The target was a ThiS family protein, or possibly one domain of it, from unclassified Actinomycetota.

Target sequence: MPTSYVRLPAGMAAPGGGREVACHGATVGEVIDEAITVEPRMRARIFREDGRRFAGIFLNGRNINALDGMDTAVSDGDRLSVVPPLSGG

Starting sequence of the 88-residue minibinder: MKKYRLKNQVEFPDKSVNEPMLDIQENEDGTSRIFIVVPAGATKKGGKKVLKALPKDAAKSIKKTLFKAVKKARKTGKPISLVFEEEQ

This is the structural model for those sequences.
Amino acid sequence: MPTSYVRLPAGMAAPGGGREVACHGATVGEVIDEAITVEPRMRARIFREDGRRFAGIFLNGRNINALDGMDTAVSDGDRLSVVPPLSGG
Amino acid sequence: MKKYRLKNQVEFPDKSVNEPMLDIQENEDGTSRIFIVVPAGATKKGGKKVLKALPKDAAKSIKKTLFKAVKKARKTGKPISLVFEEEQ
Repeated sequence: MPTSYVRLPAGMAAPGGGREVACHGATVGEVIDEAITVEPRMRARIFREDGRRFAGIFLNGRNINALDGMDTAVSDGDRLSVVPPLSGG
Repeated sequence: MKKYRLKNQVEFPDKSVNEPMLDIQENEDGTSRIFIVVPAGATKKGGKKVLKALPKDAAKSIKKTLFKAVKKARKTGKPISLVFEEEQ
């Protein structure tokens, strides 16, 4: 099972000083689900209450919307970033 | 003054993106990376909002590339994601 690293949003920090959480999963979706288990506050930063994703997700600097979305496969050592919409008001 | 280099620019067919996205993230070596998503209906006003949300030196460094992407996204009807890396 690959180990990927999910960057925590601003204002969150992992124990041990990192801004990343090591997560296991075969796809972006599985990795994000584990990241939310570790840090439940991430859910509201990624998903609306109805479950729809509103945040951008980048895998190694590539937007997953240009790949297979949440089904995008991950490899060992991959890095994920969560990018919010610019505030509308 | 920090300068940034375009690392990645990718169009994608997701019509649901209707506002810009922005984040600045610090790499392990202390340099910064800037993530931007330009929506398909991008405007000059939207691009200015992105620049205003950035530190002054970052905004100056990426402005030309950002507005080229805004124009392209409007013309093609496809959102564009951009990633910039701070130069050493």

The site spanned a sheet face of the target (R7, F58, R79, S81, V83), a loop and helix (G61 to A66), and the C-terminal tail (P84 to S87). All structures were computed, and effects on binding were inferred from them rather than measured. Each variant was compared with the parent, the best design up to that point.

## Variant 1: Q25Y

The binder's Q25, in strand 2, lay against target R7 and hydrogen-bonded to target S81. Affinity was predicted to fall should the binder carry Q25Y. Tyrosine still met R7, but the S81 bond disappeared, as did the backbone bond from binder E26 to R7. The rigid ring probably could not reproduce glutamine's polar fit.

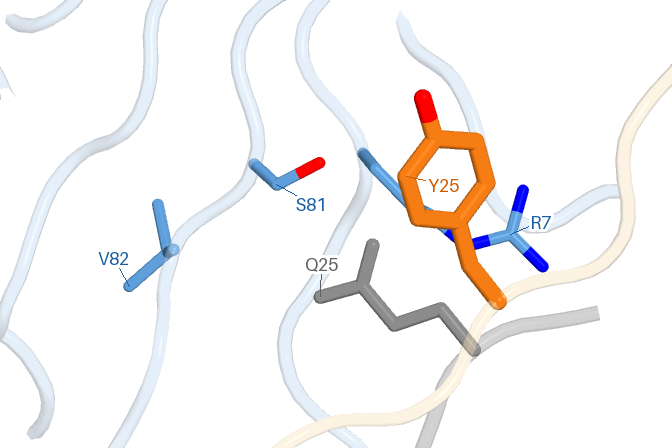
Q25Y near target R7, S81 and V82, with the old side chain gray, the new one orange and target residues blue. Throughout, dashed lines are the polar contacts of just the one model drawn; the discussion ignores those that don't recur across predictions.

## Variant 2: P20F

The binder's loop residue P20 shared a backbone hydrogen bond with target L86. Under P20F, predicted binding was better, and this variant became the parent. Phenylalanine kept that bond without adding contacts of its own, while binder S81 gained a hydrogen bond to target N63. The local contacts did not explain the gain; removing proline may have let the backbone settle more comfortably.

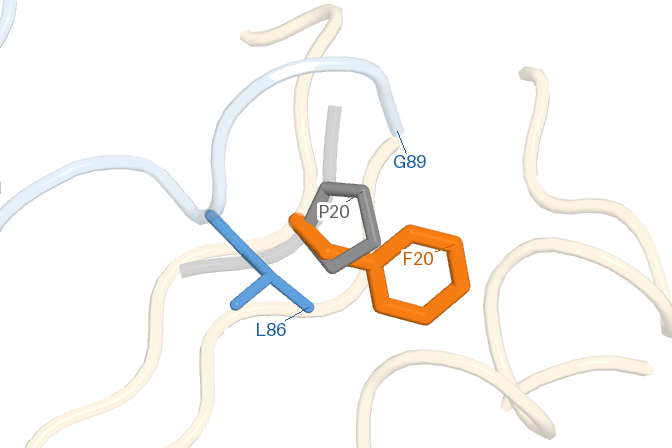
P20F beside target L86 and G89.

## Variant 3: V10D

In the binder's strand 1, V10 rested on target A66. The short version for V10D: better predicted binding, so it joined P20F in the parent. Aspartate kept the A66 contact and formed a salt bridge with target R62. Binder N8 gained a hydrogen bond to the backbone of target G61, although the recent bond to N63 was lost. Pairing an acid with the nearby arginine plausibly drove the gain.

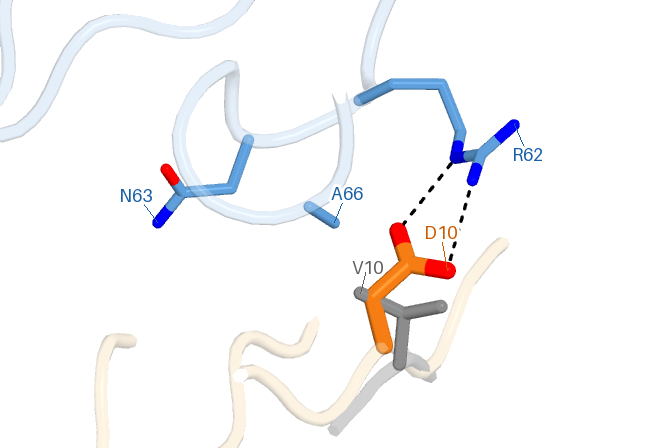
V10D with target R62, N63 and A66.

## Variant 4: F35W

The binder's F35, in strand 3, covered target F58, S81 and V83. With F35W, affinity was expected to drop. Tryptophan touched the same residues, but binder Q25 lost its hydrogen bond to target S81. The larger ring may have crowded a patch that phenylalanine already filled.

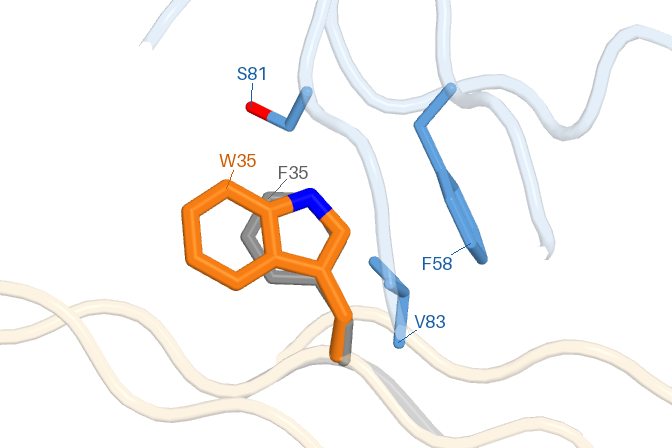
F35W against target F58, S81 and V83.

## Variant 5: M21P

In strand 2, the binder's M21 nestled against target A55, P84 and P85. Under M21P, modelled binding was far worse. Proline touched only target V83 and P85. Binder A53 reached target L86, but binder D14, D23 and V83 lost their contacts with target N65, P84 and G61, respectively. Proline lacks a backbone NH and restricts backbone angles, so it probably distorted the strand that paired with the target's tail.

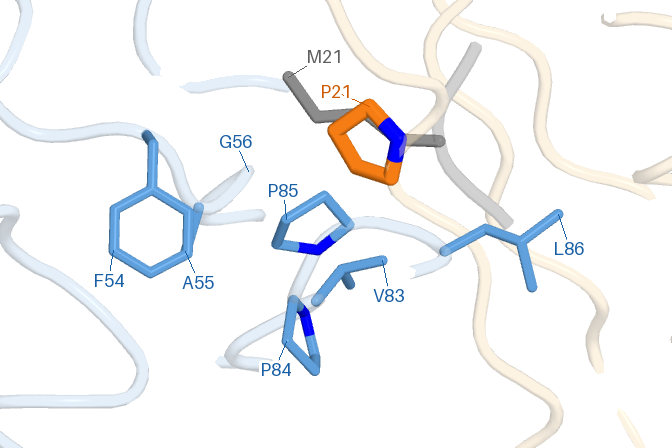
M21P among target A55, V83, P84 and P85.

## Variant 6: M21F

Phenylalanine next replaced the same methionine, which lay on target A55, P84 and P85. The short version for M21F: predicted weaker binding. The ring kept those partners and added target G56 and V83, so the contacts alone did not explain the decline. A rigid ring may have fitted less comfortably than flexible methionine.

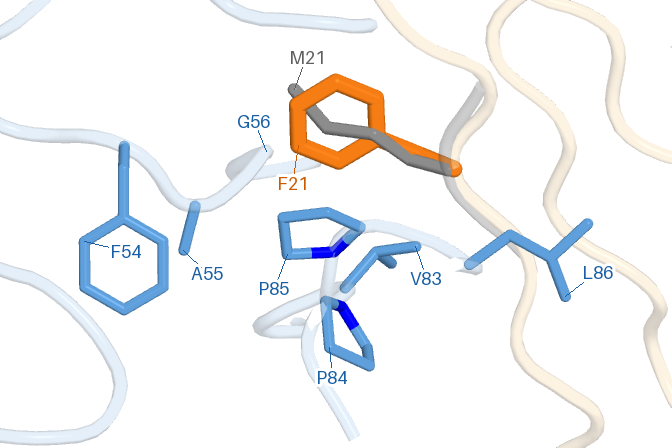
M21F among target A55, G56, V83, P84 and P85.

## Variant 7: M21A

M21A cut the side chain that reached target A55, P84 and P85 down to a methyl group. Should the binder carry it, the prediction was for lower affinity. Alanine touched only target V83, and binder D23 came away from target P84. Together, these substitutions suggested that the position needed both methionine's reach and its pliability.

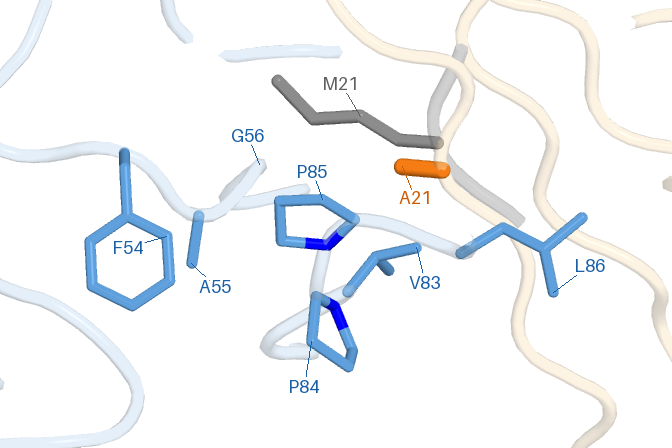
M21A near target A55, V83, P84 and P85.

## Variant 8: N8E

The binder's N8, in strand 1, hydrogen-bonded to the backbone of target G61 and leaned on R62. Under N8E, computed binding was worse. Glutamate gave up the G61 bond and formed a salt bridge with R62. Binder D10 already engaged that arginine, so another acid close by may have brought more repulsion and desolvation cost than attraction.

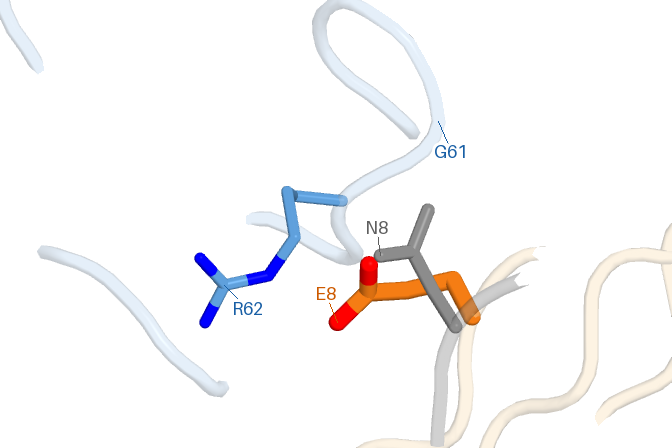
N8E beside target G61 and R62.

## Variant 9: F12Q

From a binder loop, F12 lay across target N63, N65 and A66. The short version for F12Q: poorer modelled binding. Glutamine hydrogen-bonded to both asparagines, and binder S81 bonded to N63 again, but the A66 contact and the bond from binder D14 to N65 were lost. Even on this polar surface, broad aromatic packing seemed worth more than the new hydrogen bonds.

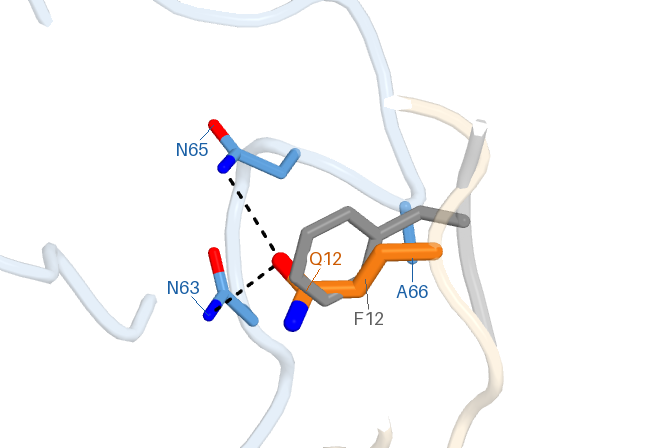
F12Q with target N63, N65 and A66.

## Variant 10: E19Q

The binder's loop residue E19 touched target P85 and hydrogen-bonded to S87. Affinity was predicted to hold steady should the binder carry E19Q. Glutamine stayed on P85 without the S87 bond, suggesting that neither that bond nor the charge mattered much. The parent was retained.

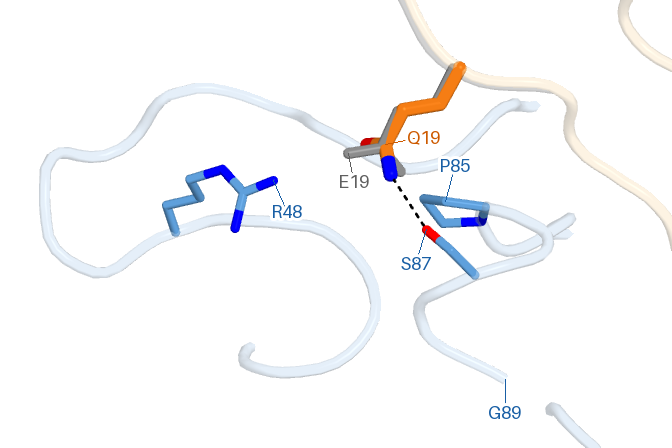
E19Q near target R48, P85 and S87.

## Variant 11: E26P

In strand 2, the binder's E26 hydrogen-bonded through its backbone to target R7. Under E26P, predicted binding was essentially unaffected. Proline preserved the bond, presumably because it used the carbonyl oxygen, which proline also offers. The substitution was not carried forward.

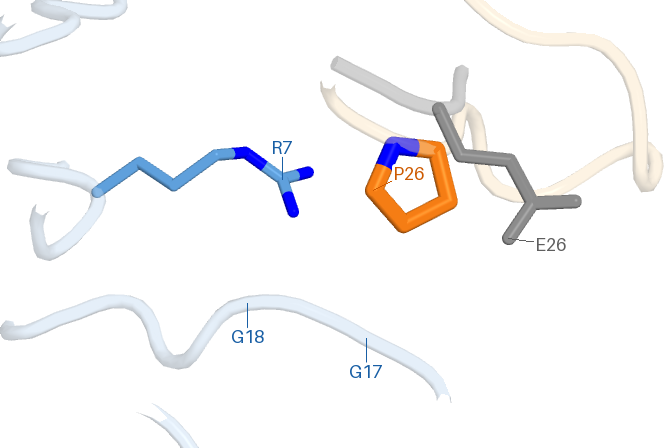
E26P near target R7, G17 and G18.

## Variant 12: E19K

E19K reversed the charge of the binder residue that met target P85 and S87. The short version: no expected change in binding. Like glutamine, lysine kept the P85 contact and lost the S87 bond. The aliphatic stem common to these side chains probably sufficed against the proline.

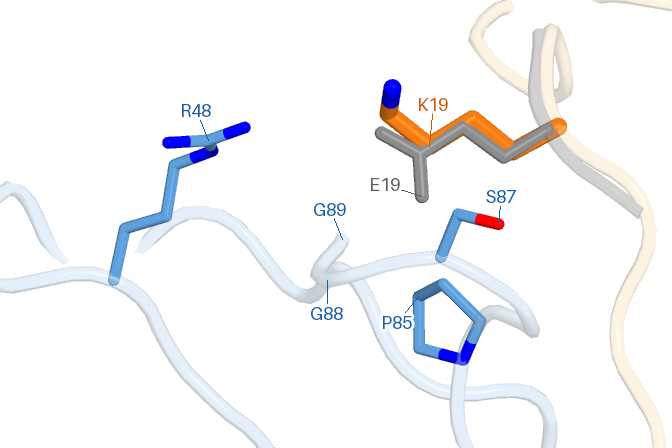
E19K near target R48, P85 and S87.

## Variant 13: E28Y

The binder's loop residue E28 only grazed target R79 in the parent. With E28Y, affinity was expected to stay about level. Tyrosine brushed target E20 instead, apparently too far out on the rim to bury useful surface.

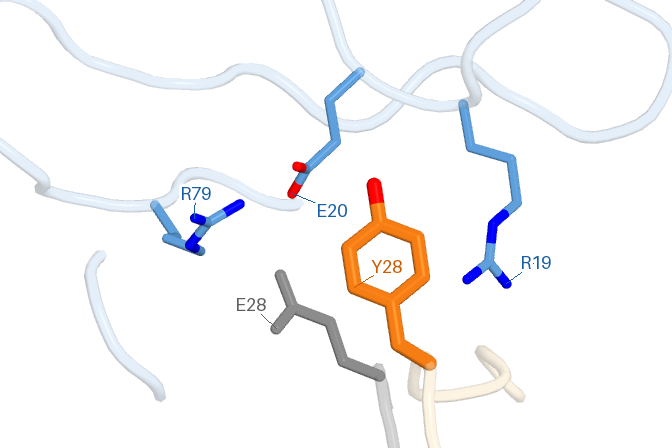
E28Y near target R19, E20 and R79.

## Variant 14: F20Y

The binder's F20 held target L86 through a backbone hydrogen bond. Under F20Y, modelled binding was much the same, and phenylalanine stayed. Tyrosine kept the bond and also leaned on L86, without evident benefit. This fitted the idea that the position worked mainly through its backbone.

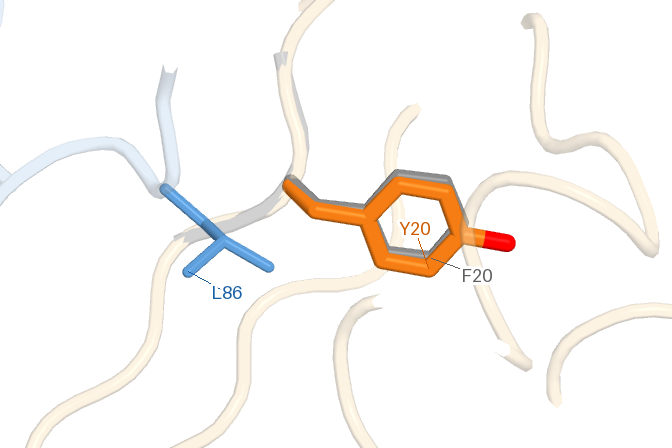
F20Y beside target L86.

## Variant 15: E28N

E28N shortened and neutralized the binder side chain that skimmed target R79. The short version: little difference in computed binding. Asparagine made no lasting target contact, implying that the glutamate had contributed little.

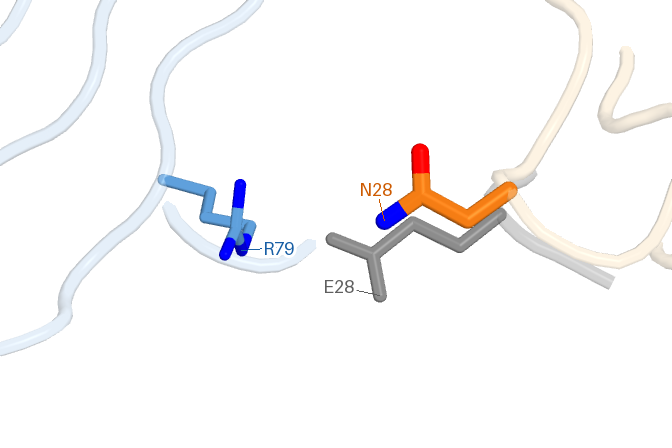
E28N near target R79.

## Variant 16: N8Y

N8Y placed a ring where the binder's asparagine bonded to target G61 and touched R62. Should the binder carry it, the predicted affinity was about unchanged. Tyrosine lay against both residues without the hydrogen bond. Binder D10 lost its packing on R62, while binder S81 regained its bond to target N63. The G61 bond thus seemed replaceable, and glutamate's earlier penalty more plausibly reflected its charge.

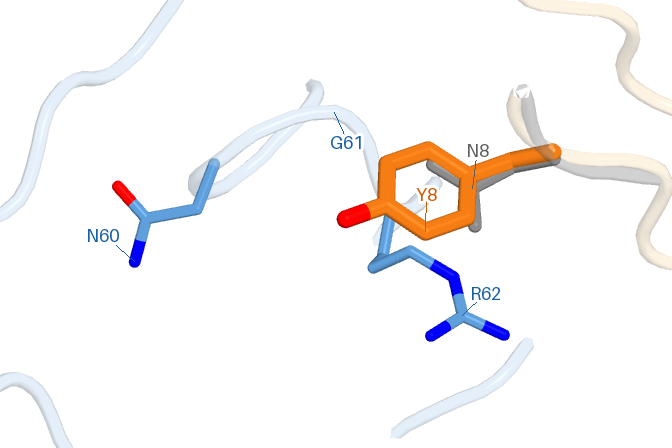
N8Y beside target N60, G61 and R62.

## Variant 17: E28R

E28R put a positive charge where the binder's glutamate made glancing contact with target R79. Under this substitution, computed binding hardly moved. Arginine formed a salt bridge with target E20 but sat near the like-charged R79. These effects may have cancelled, or both may have been weak at this peripheral position.

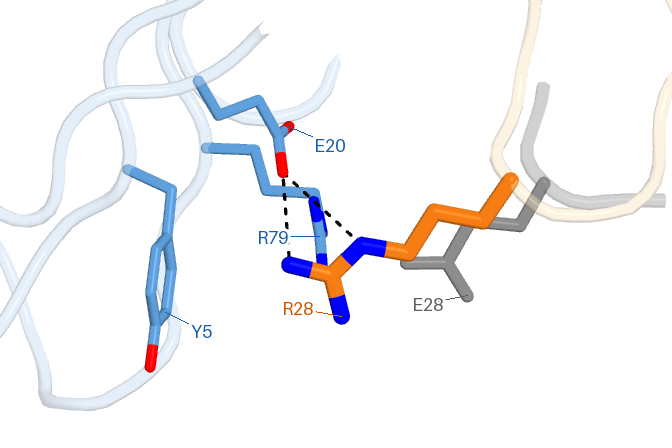
E28R with target Y5, E20 and R79.

## Variant 18: I36V

In strand 3, the binder's I36 had only marginal contact with target F58. The short version for I36V: no predicted change in binding. Valine was just as marginal, probably because this side chain pointed away from the face presented by binder F35 and V37.

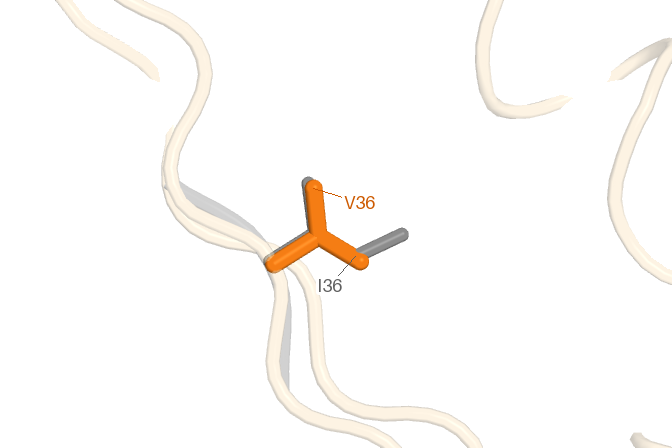
I36V, with no target residue close enough to be drawn.

## What the target wanted from a binder

The best design carried V10D/P20F, and its predicted binding was far better than that of the start, with a confidently modelled interface.

Final sequence: MKKYRLKNQDEFPDKSVNEFMLDIQENEDGTSRIFIVVPAGATKKGGKKVLKALPKDAAKSIKKTLFKAVKKARKTGKPISLVFEEEQ

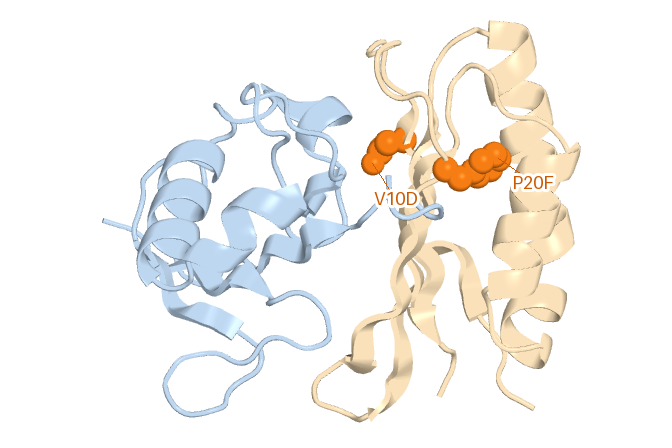
The final complex, with the target pale blue, the binder pale orange and side chains that differ from the start as orange spheres.

The predictions favored a binder that paired its backbone at positions 20 and 22 with target L86 and P84. They preferred an aromatic residue over proline at binder position 20, and flexible, hydrophobic methionine at 21. On the target's sheet, they favored phenylalanine at 35 over F58 and glutamine at 25 beside R7 and S81. Binder V37, S81 and V83 also covered target F58, though they were never varied. Along the target's loop and helix, the preferred arrangement was aspartate at 10 for R62, a neutral residue at 8, and an aromatic ring at 12 across N63, N65 and A66.

The predictions argued against proline above all at binder position 21, and also against alanine or phenylalanine there, bulkier rings at 25 and 35, glutamine at 12, and another acid at 8. Positions 19, 26, 28 and 36 tolerated every substitution tried. An added salt bridge, hydrogen bond or packing contact did not by itself mean better predicted binding.